# Substitutions in a nanobody designed against a Triticeae D15 domain protein

The target is a bacterial surface antigen (D15) domain-containing protein from Triticeae.

Target sequence: MVIAAVVCHSGSRGVNLSRLSLGVEINEPTTSKWTSGTSVKFEHIRPVNNDGRSIARDHEGFPLTCSGNLHDNMIILKQESGYADVKDNSFLRVNFQMEQGLPLVPKSLTFNRVKCAVSKGIKLGPTFLVTSLTGGSIVGDMAPYQAFAIGGLGSVRGYGEGAVGSGRLCLIGNCEYTVPLAKNLEGSLFMDCGSDLGSARHVPGNPALRQGKPGFGVGFGYGVHFNTDIGQIRVDYAMNAFSRKTFYFSINTGGAGS

Starting nanobody, numbered sequentially along the chain: QVQLVESGGGLVQAGGTLKLSCAASGSLQNFDIVAWYRQAPGKQRELVASINIDGKIYYADSVKGRFTISKDNAENTLYLRMNSLKPEDTAVYYCKAIDNFFDDPKDYWGQGTQVTVSS

This is the structural model for those sequences.
């Protein structure tokens, strides 16, 4: 049993979020291929302006919270499971997350949020191919900041954060092929795609922040990855279906690859 | 929460061999990365060797050719075989496991085991 308290701030352009989290996590006994964990968290979320003052509506009068107040409260039962089957020339990884907003206090958000990701890796001689499929769904109460943003690094490269879409649903596919070029140096080719499955119209708040996006996006490109003592340095060059070109620079301190 | 317990440290003469073990309380193959780190007195903790879930292995330049990392998924144990030990290898050795779970990566550390190489 692990007890933790976390306070963090996050933001997107124009509106920042102040998020206070307090919770308890219990990790279940595992099998050789499965891990799982359950947590209960209280979250207090306040949209804030650049001065740090709480705001409930944007400059056009649209709500930023589900409650209509300056904050949203949530009591979340969170369940996380991981499956991995690793073989000499391949692996299969399945990750599952469910968050249940519980109606335990007045004005707390009641919702169900699910994410599932499946990754398959295959060694092809000296090269390696990883394919991934990620799905997400949220039903029930929802604030605009809870939408699944599609686009950007880790989602669909070649697009900005959320530029493909933001919805109650998401489906994202990734494919990456890596080739050893030299000692500690890898080249990669990749293709990413994603869709909000037409769910952006069901997200509350300012429709201008969600309308006008394509709702489906494809990005592709190549990269160079250099392994160092501090982690893998990655430079990716991506192009989307509208010929927009984007460079990504990142350091993956968890080690080489992914 | 996964627990990592290191063992196999001790005092050894220069040029000697030592094998470290890290027993995991959970499934070792569920981690995206498993690794050995070390911290010498007065220095920053540094990566020694790692294994990714895809089987890729990395060694720091200072230990390449002398150290071998391996894991046994059936026994949920990570190993570090250290050959040709030098006094510069004296440090506390830590086991680390990383689970990149969606937007909530989870890092686990062991308590460390002391390795001392005498000249």

Whether each substitution raises or lowers binding is a computational prediction, as are the structures, and none of it has been checked by experiment.

## CDR1 and CDR2

The first candidate carries N30D in CDR1, and predicted binding is greatly reduced relative to the starting design. The binder's Asn30 hydrogen-bonds to the backbone of target Lys33 and Ala84 and rests against Thr35 and Ala84, while its own backbone bonds to target Arg93. The aspartate variant cannot be placed reliably on the target. Aspartate has nearly the shape of asparagine but replaces the amide hydrogen-bond donor with a charged oxygen, which probably suits a site lined by backbone carbonyls poorly.

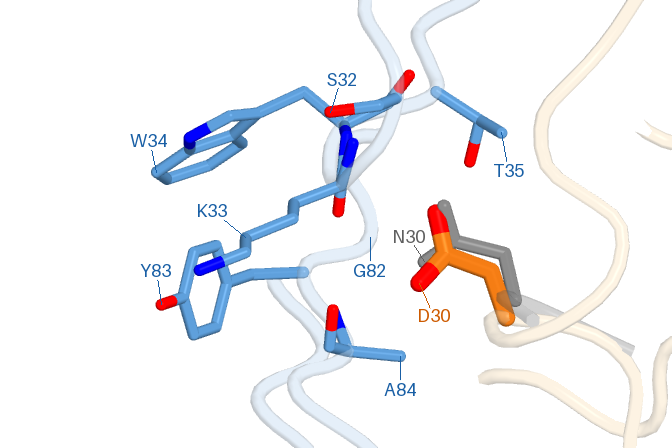
N30D laid onto the earlier design's pose, with the old side chain in gray, the new one in orange and target residues, including Lys33, Thr35 and Ala84, in blue. These views use one predicted model apiece and draw its polar contacts as dashes; the text goes by what most predictions agree on, which may be fewer bonds.

K56H, in CDR2, is predicted to weaken binding sharply. In the starting design, binder Lys56 lies along target Glu186, forms a salt bridge with it and hydrogen-bonds to target Thr178. With histidine, no dependable model of the complex emerges. Histidine is shorter and mostly uncharged at neutral pH, so it likely lacks both the reach and the charge these contacts require. The starting design remains the best so far.

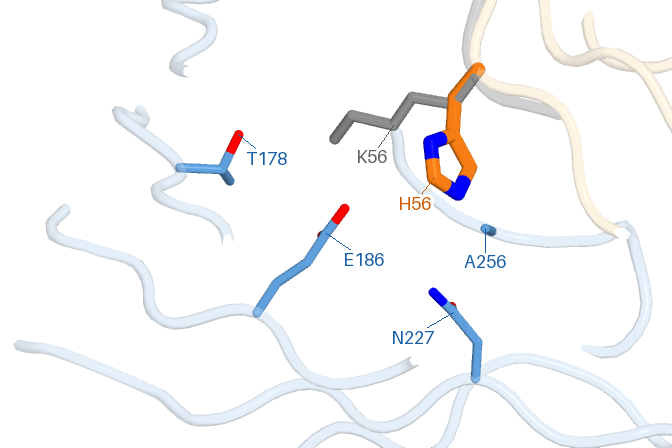
K56H superimposed on the earlier design's pose, with target Thr178, Glu186, Asn227 and Ala256.

## Contacts with target Gly254 and Ala84

With I98H in CDR3, predicted binding is improved. Isoleucine and histidine both sit against Gly254 in the target's glycine-rich C-terminal tail, and elsewhere binder Gln1 loses its contact with target Val2. A flat, polar ring may suit exposed backbone better than a branched hydrocarbon does, although the contacts themselves do not explain the gain. I98H is carried forward.

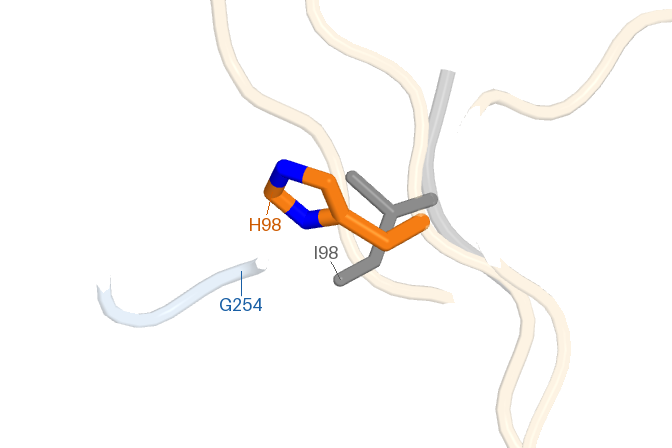
I98H beside target Gly254.

The next candidate adds N30Q in CDR1 and is inferior by the score to the I98H design. Glutamine preserves the hydrogen bond to the backbone of target Lys33, the packing against Thr35 and the main-chain bond to Arg93, but gives up the contact that asparagine makes with target Ala84. The amide is retained, so the extra methylene is the likely cost, making the side chain too long for a close fit. Asn30 stays.

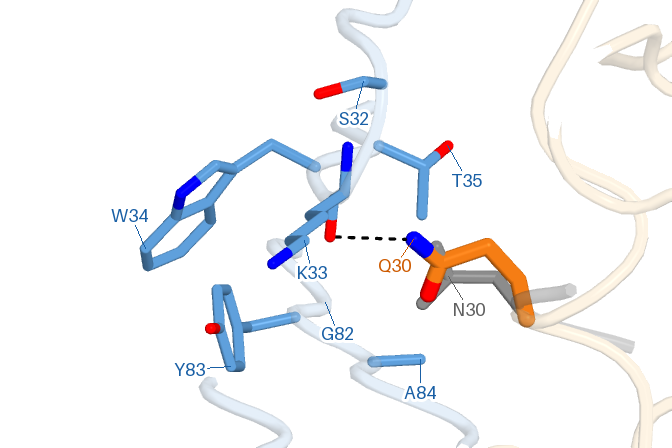
N30Q among target residues including Lys33, Thr35, Tyr83 and Ala84.

## CDR3 against the target strands

F101N is expected to hurt binding substantially. In the best design so far, binder Phe101 lies across Glu80, Ser81 and Asn95 on the target's strands, whereas the asparagine variant has no well-defined bound position. Although these target residues are polar, their backbone and side-chain carbons offer a surface for a broad ring, which a small amide probably cannot cover.

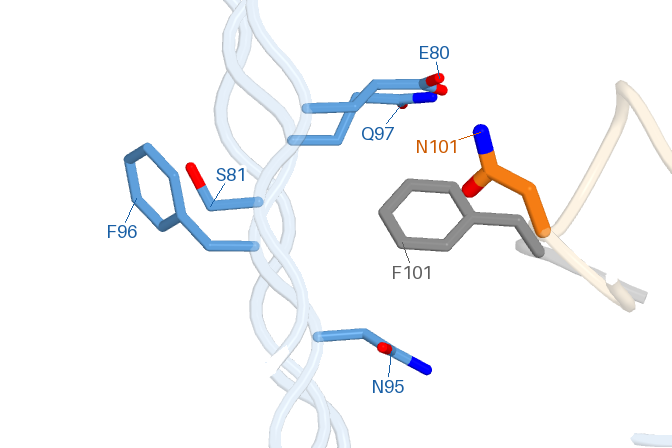
F101N overlaid on the earlier design's pose, near target Glu80, Ser81, Asn95, Phe96 and Gln97.

At the same position, F101A leaves predicted binding far below that of the best design so far. Alanine removes the ring that covers target Glu80, Ser81 and Asn95, and the placement of the nanobody becomes uncertain. This suggests that being nonpolar is insufficient here and that the area of the side chain matters. Phe101 is retained.

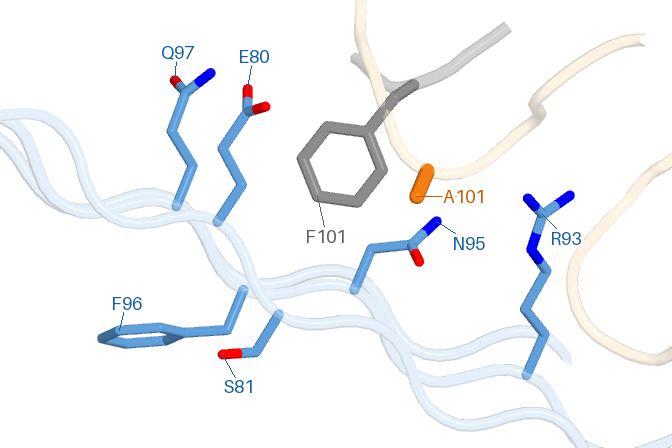
F101A laid onto the earlier design's pose, with target residues including Glu80, Ser81 and Asn95.

## The margins of CDR1 and CDR3

The candidate with G26E, in CDR1, is far inferior by the score. Binder Gly26 only grazes target Thr30, and the glutamate variant yields no trustworthy bound arrangement. So light a contact does not account for so large a loss. Glycine may permit a backbone conformation that positions the rest of CDR1, or there may be no room for a long, charged side chain. The substitution is dropped.

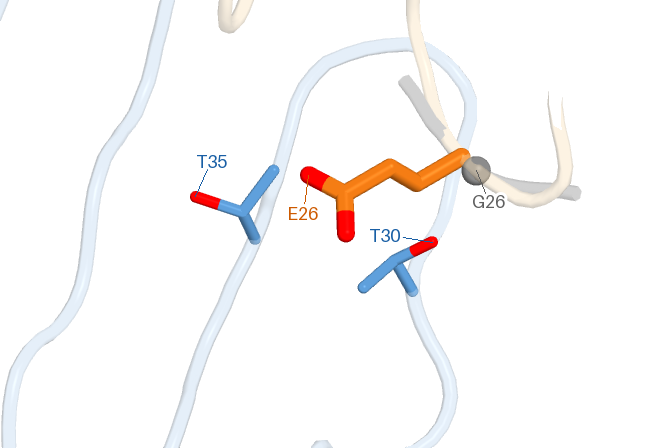
G26E superimposed on the earlier design's pose, with target Thr30 and Thr35.

D103G, in CDR3, is predicted to strengthen binding greatly. Neither aspartate nor glycine makes a persistent contact with the target from this position. New packing appears elsewhere, between binder Leu47 and target Asp229 and between binder Ile53 and target Arg93. The effect is therefore probably indirect: glycine may ease the turn that follows binder Phe101 and Phe102, or removing a negative charge may benefit a loop that sits near target Glu80. The best design so far now carries I98H and D103G.

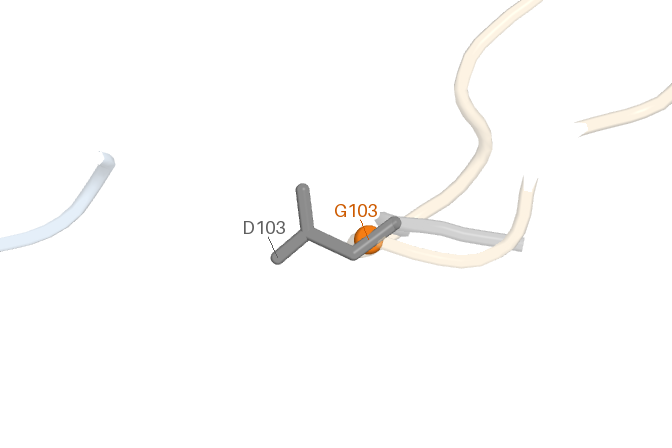
D103G, with no target residue close enough to be drawn.

## The aromatic pair of CDR3 and the polar contacts of CDR1

On this background, F101H greatly reduces predicted binding. Binder Phe101 still covers target Glu80, Ser81 and Asn95 before the substitution, and afterward the complex cannot be modelled with confidence. Histidine keeps a flat aromatic ring but is smaller and more polar. Together with the asparagine and alanine results, this implies that the site favors the size and hydrophobicity of the phenyl ring in combination.

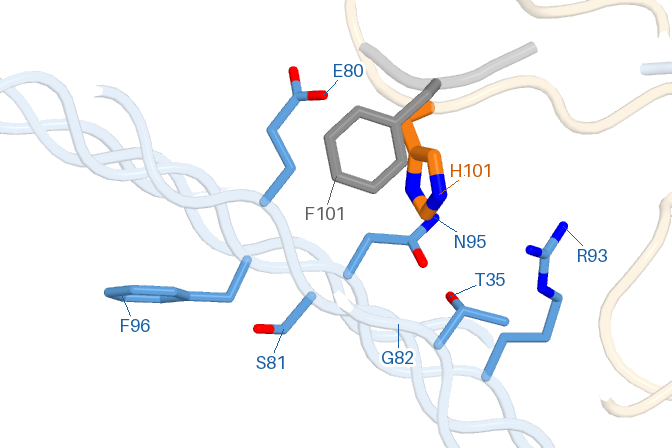
F101H overlaid on the earlier design's pose, among target residues including Glu80, Ser81, Arg93 and Asn95.

N30Q, now combined with both I98H and D103G, is predicted to weaken binding by a wide margin. In the best design so far, binder Asn30 hydrogen-bonds to the backbone of target Lys33, Tyr83 and Ala84 and nestles against Thr35, Tyr83 and Ala84. Glutamine keeps the Thr35 packing and the main-chain bond to target Arg93, but its side chain bonds to Thr35 in place of the target backbone. Binder Leu47 also parts from target Asp229. The penalty is larger than before, plausibly because asparagine is more fully engaged in this design and there is more to lose. The substitution is not kept.

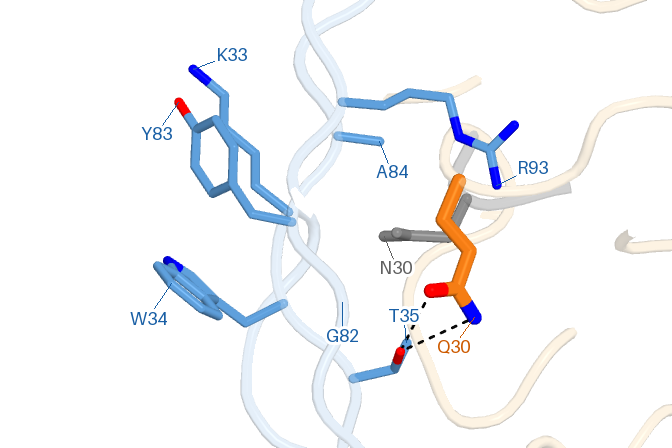
N30Q with target residues including Lys33, Thr35, Tyr83, Ala84 and Arg93.

With F102L in CDR3, predicted binding is reduced. Binder Phe102 spans two target strands, touching Asn95, Phe96 and Gln97 on one and Lys115, Cys116 and Ala117 on the other. Leucine holds on to Asn95, Lys115 and Ala117 and adds a hydrogen bond from its backbone to Lys115, but no longer reaches Phe96, Gln97 or Cys116.

Other contacts shift as well. Binder Phe101 loses target Glu80 and gains Arg93, binder Leu47 moves from target Asp229 to Gly255, binder Tyr58 stops packing against Asp229, and binder Lys96 bonds to the backbone of target Thr253. Leucine appears to be only a partial replacement for the wider ring, and Phe102 stays.

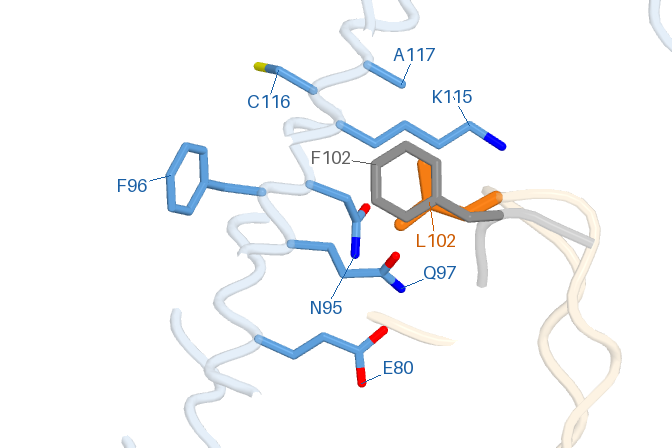
F102L against target residues including Asn95, Phe96, Gln97, Lys115, Cys116 and Ala117.

S27D, in CDR1, is expected to hurt binding severely. Binder Ser27 sits against target Ser32 and hydrogen-bonds to its backbone, while its main chain pairs with that of target Thr31. No reliable binding geometry is found for the aspartate variant. As with N30D, a neutral group able to donate a hydrogen bond becomes a carboxylate, which is probably unfavorable so close to the target backbone. Ser27 is retained.

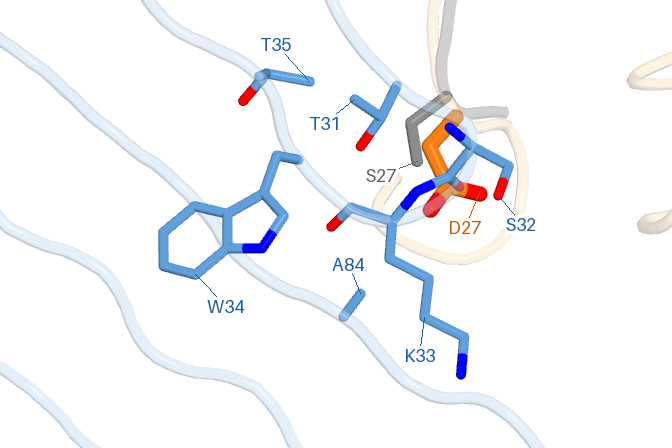
S27D laid onto the earlier design's pose, near target residues including Thr31, Ser32 and Lys33.

The F101G candidate is much inferior by the score to the best design so far. Glycine leaves no side chain to meet target Glu80, Ser81 and Asn95, and the prediction does not settle on a bound position. Lost packing is the likely cause, perhaps compounded by a looser loop. Unlike D103G, this substitution puts glycine in place of a residue that directly contacts the target, and it is not carried forward.

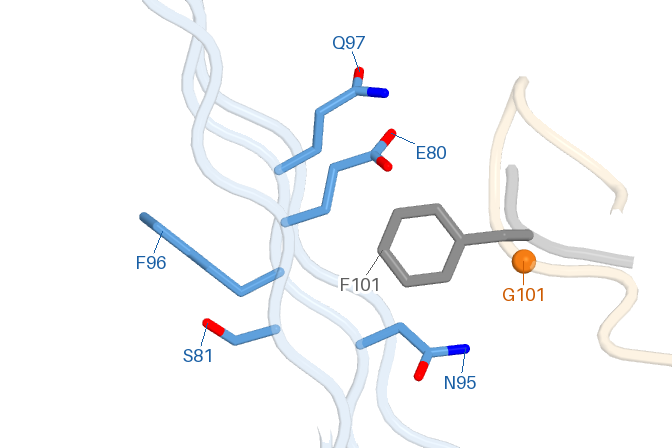
F101G superimposed on the earlier design's pose, with target Glu80, Ser81, Asn95, Phe96 and Gln97.

## CDR2 near target Gln232

N52K, in CDR2, improves predicted binding. Binder Asn52 has no lasting contact with the target in the best design so far, and lysine only brushes target Gln232. The longer, positive side chain might complement a region that includes target Asp229, but no salt bridge is seen, and the contacts leave the gain largely unexplained. N52K is kept.

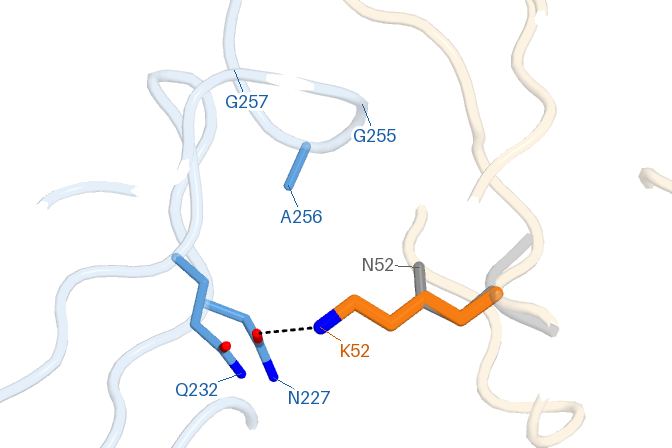
N52K with target Asn227, Gln232, Gly255, Ala256 and Gly257.

## The whole interface

The best design overall combines N52K, I98H and D103G. Its predicted binding is greatly improved over that of the starting design, and its interface is modelled with confidence.

Final sequence: QVQLVESGGGLVQAGGTLKLSCAASGSLQNFDIVAWYRQAPGKQRELVASIKIDGKIYYADSVKGRFTISKDNAENTLYLRMNSLKPEDTAVYYCKAHDNFFGDPKDYWGQGTQVTVSS

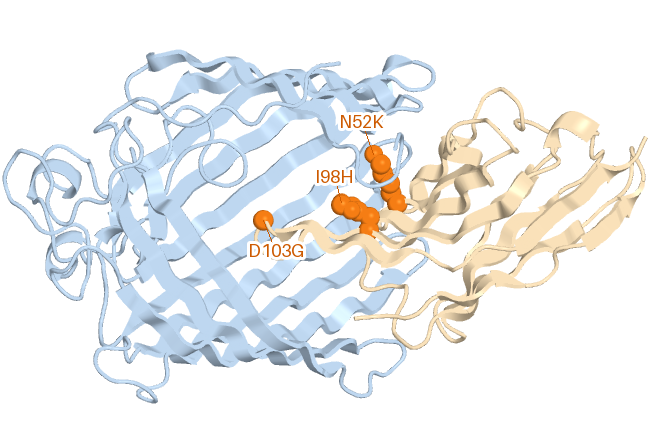
The whole final complex, with the target in pale blue, the binder in pale orange and the side chains that differ from the start as orange spheres.

The predictions favor a binder that lays broad hydrophobic rings on the target's strands, with Phe101 over target Glu80 and Asn95, and Phe102 across target Asn95 to Gln97 and Lys115 to Ala117. In CDR1 they favor short, neutral hydrogen-bond donors, with Ser27 at the backbone of target Ser32 and Asn30 at that of target Lys33, Tyr83 and Ala84. In CDR2 they favor the long, positive Lys56 opposite target Glu186. The final model also has salt bridges from binder Asp32 and Asp99 to target Arg93 and from binder Lys106 to target Glu80, along with packing of binder Tyr58 around target Asn227 to Asp229, although no candidate tests these.

The predicted gains come from binder positions with little or no direct contact: histidine at 98, glycine at 103 and lysine at 52. The predictions argue against acidic side chains at binder positions 26, 27 and 30, a longer amide at 30, histidine at 56, smaller or more polar residues at 101, and leucine at 102. Overall, they favor preserving the closely fitted aromatic and hydrogen-bonding residues, together with Gly26, while adjusting the lightly engaged positions of CDR2 and CDR3.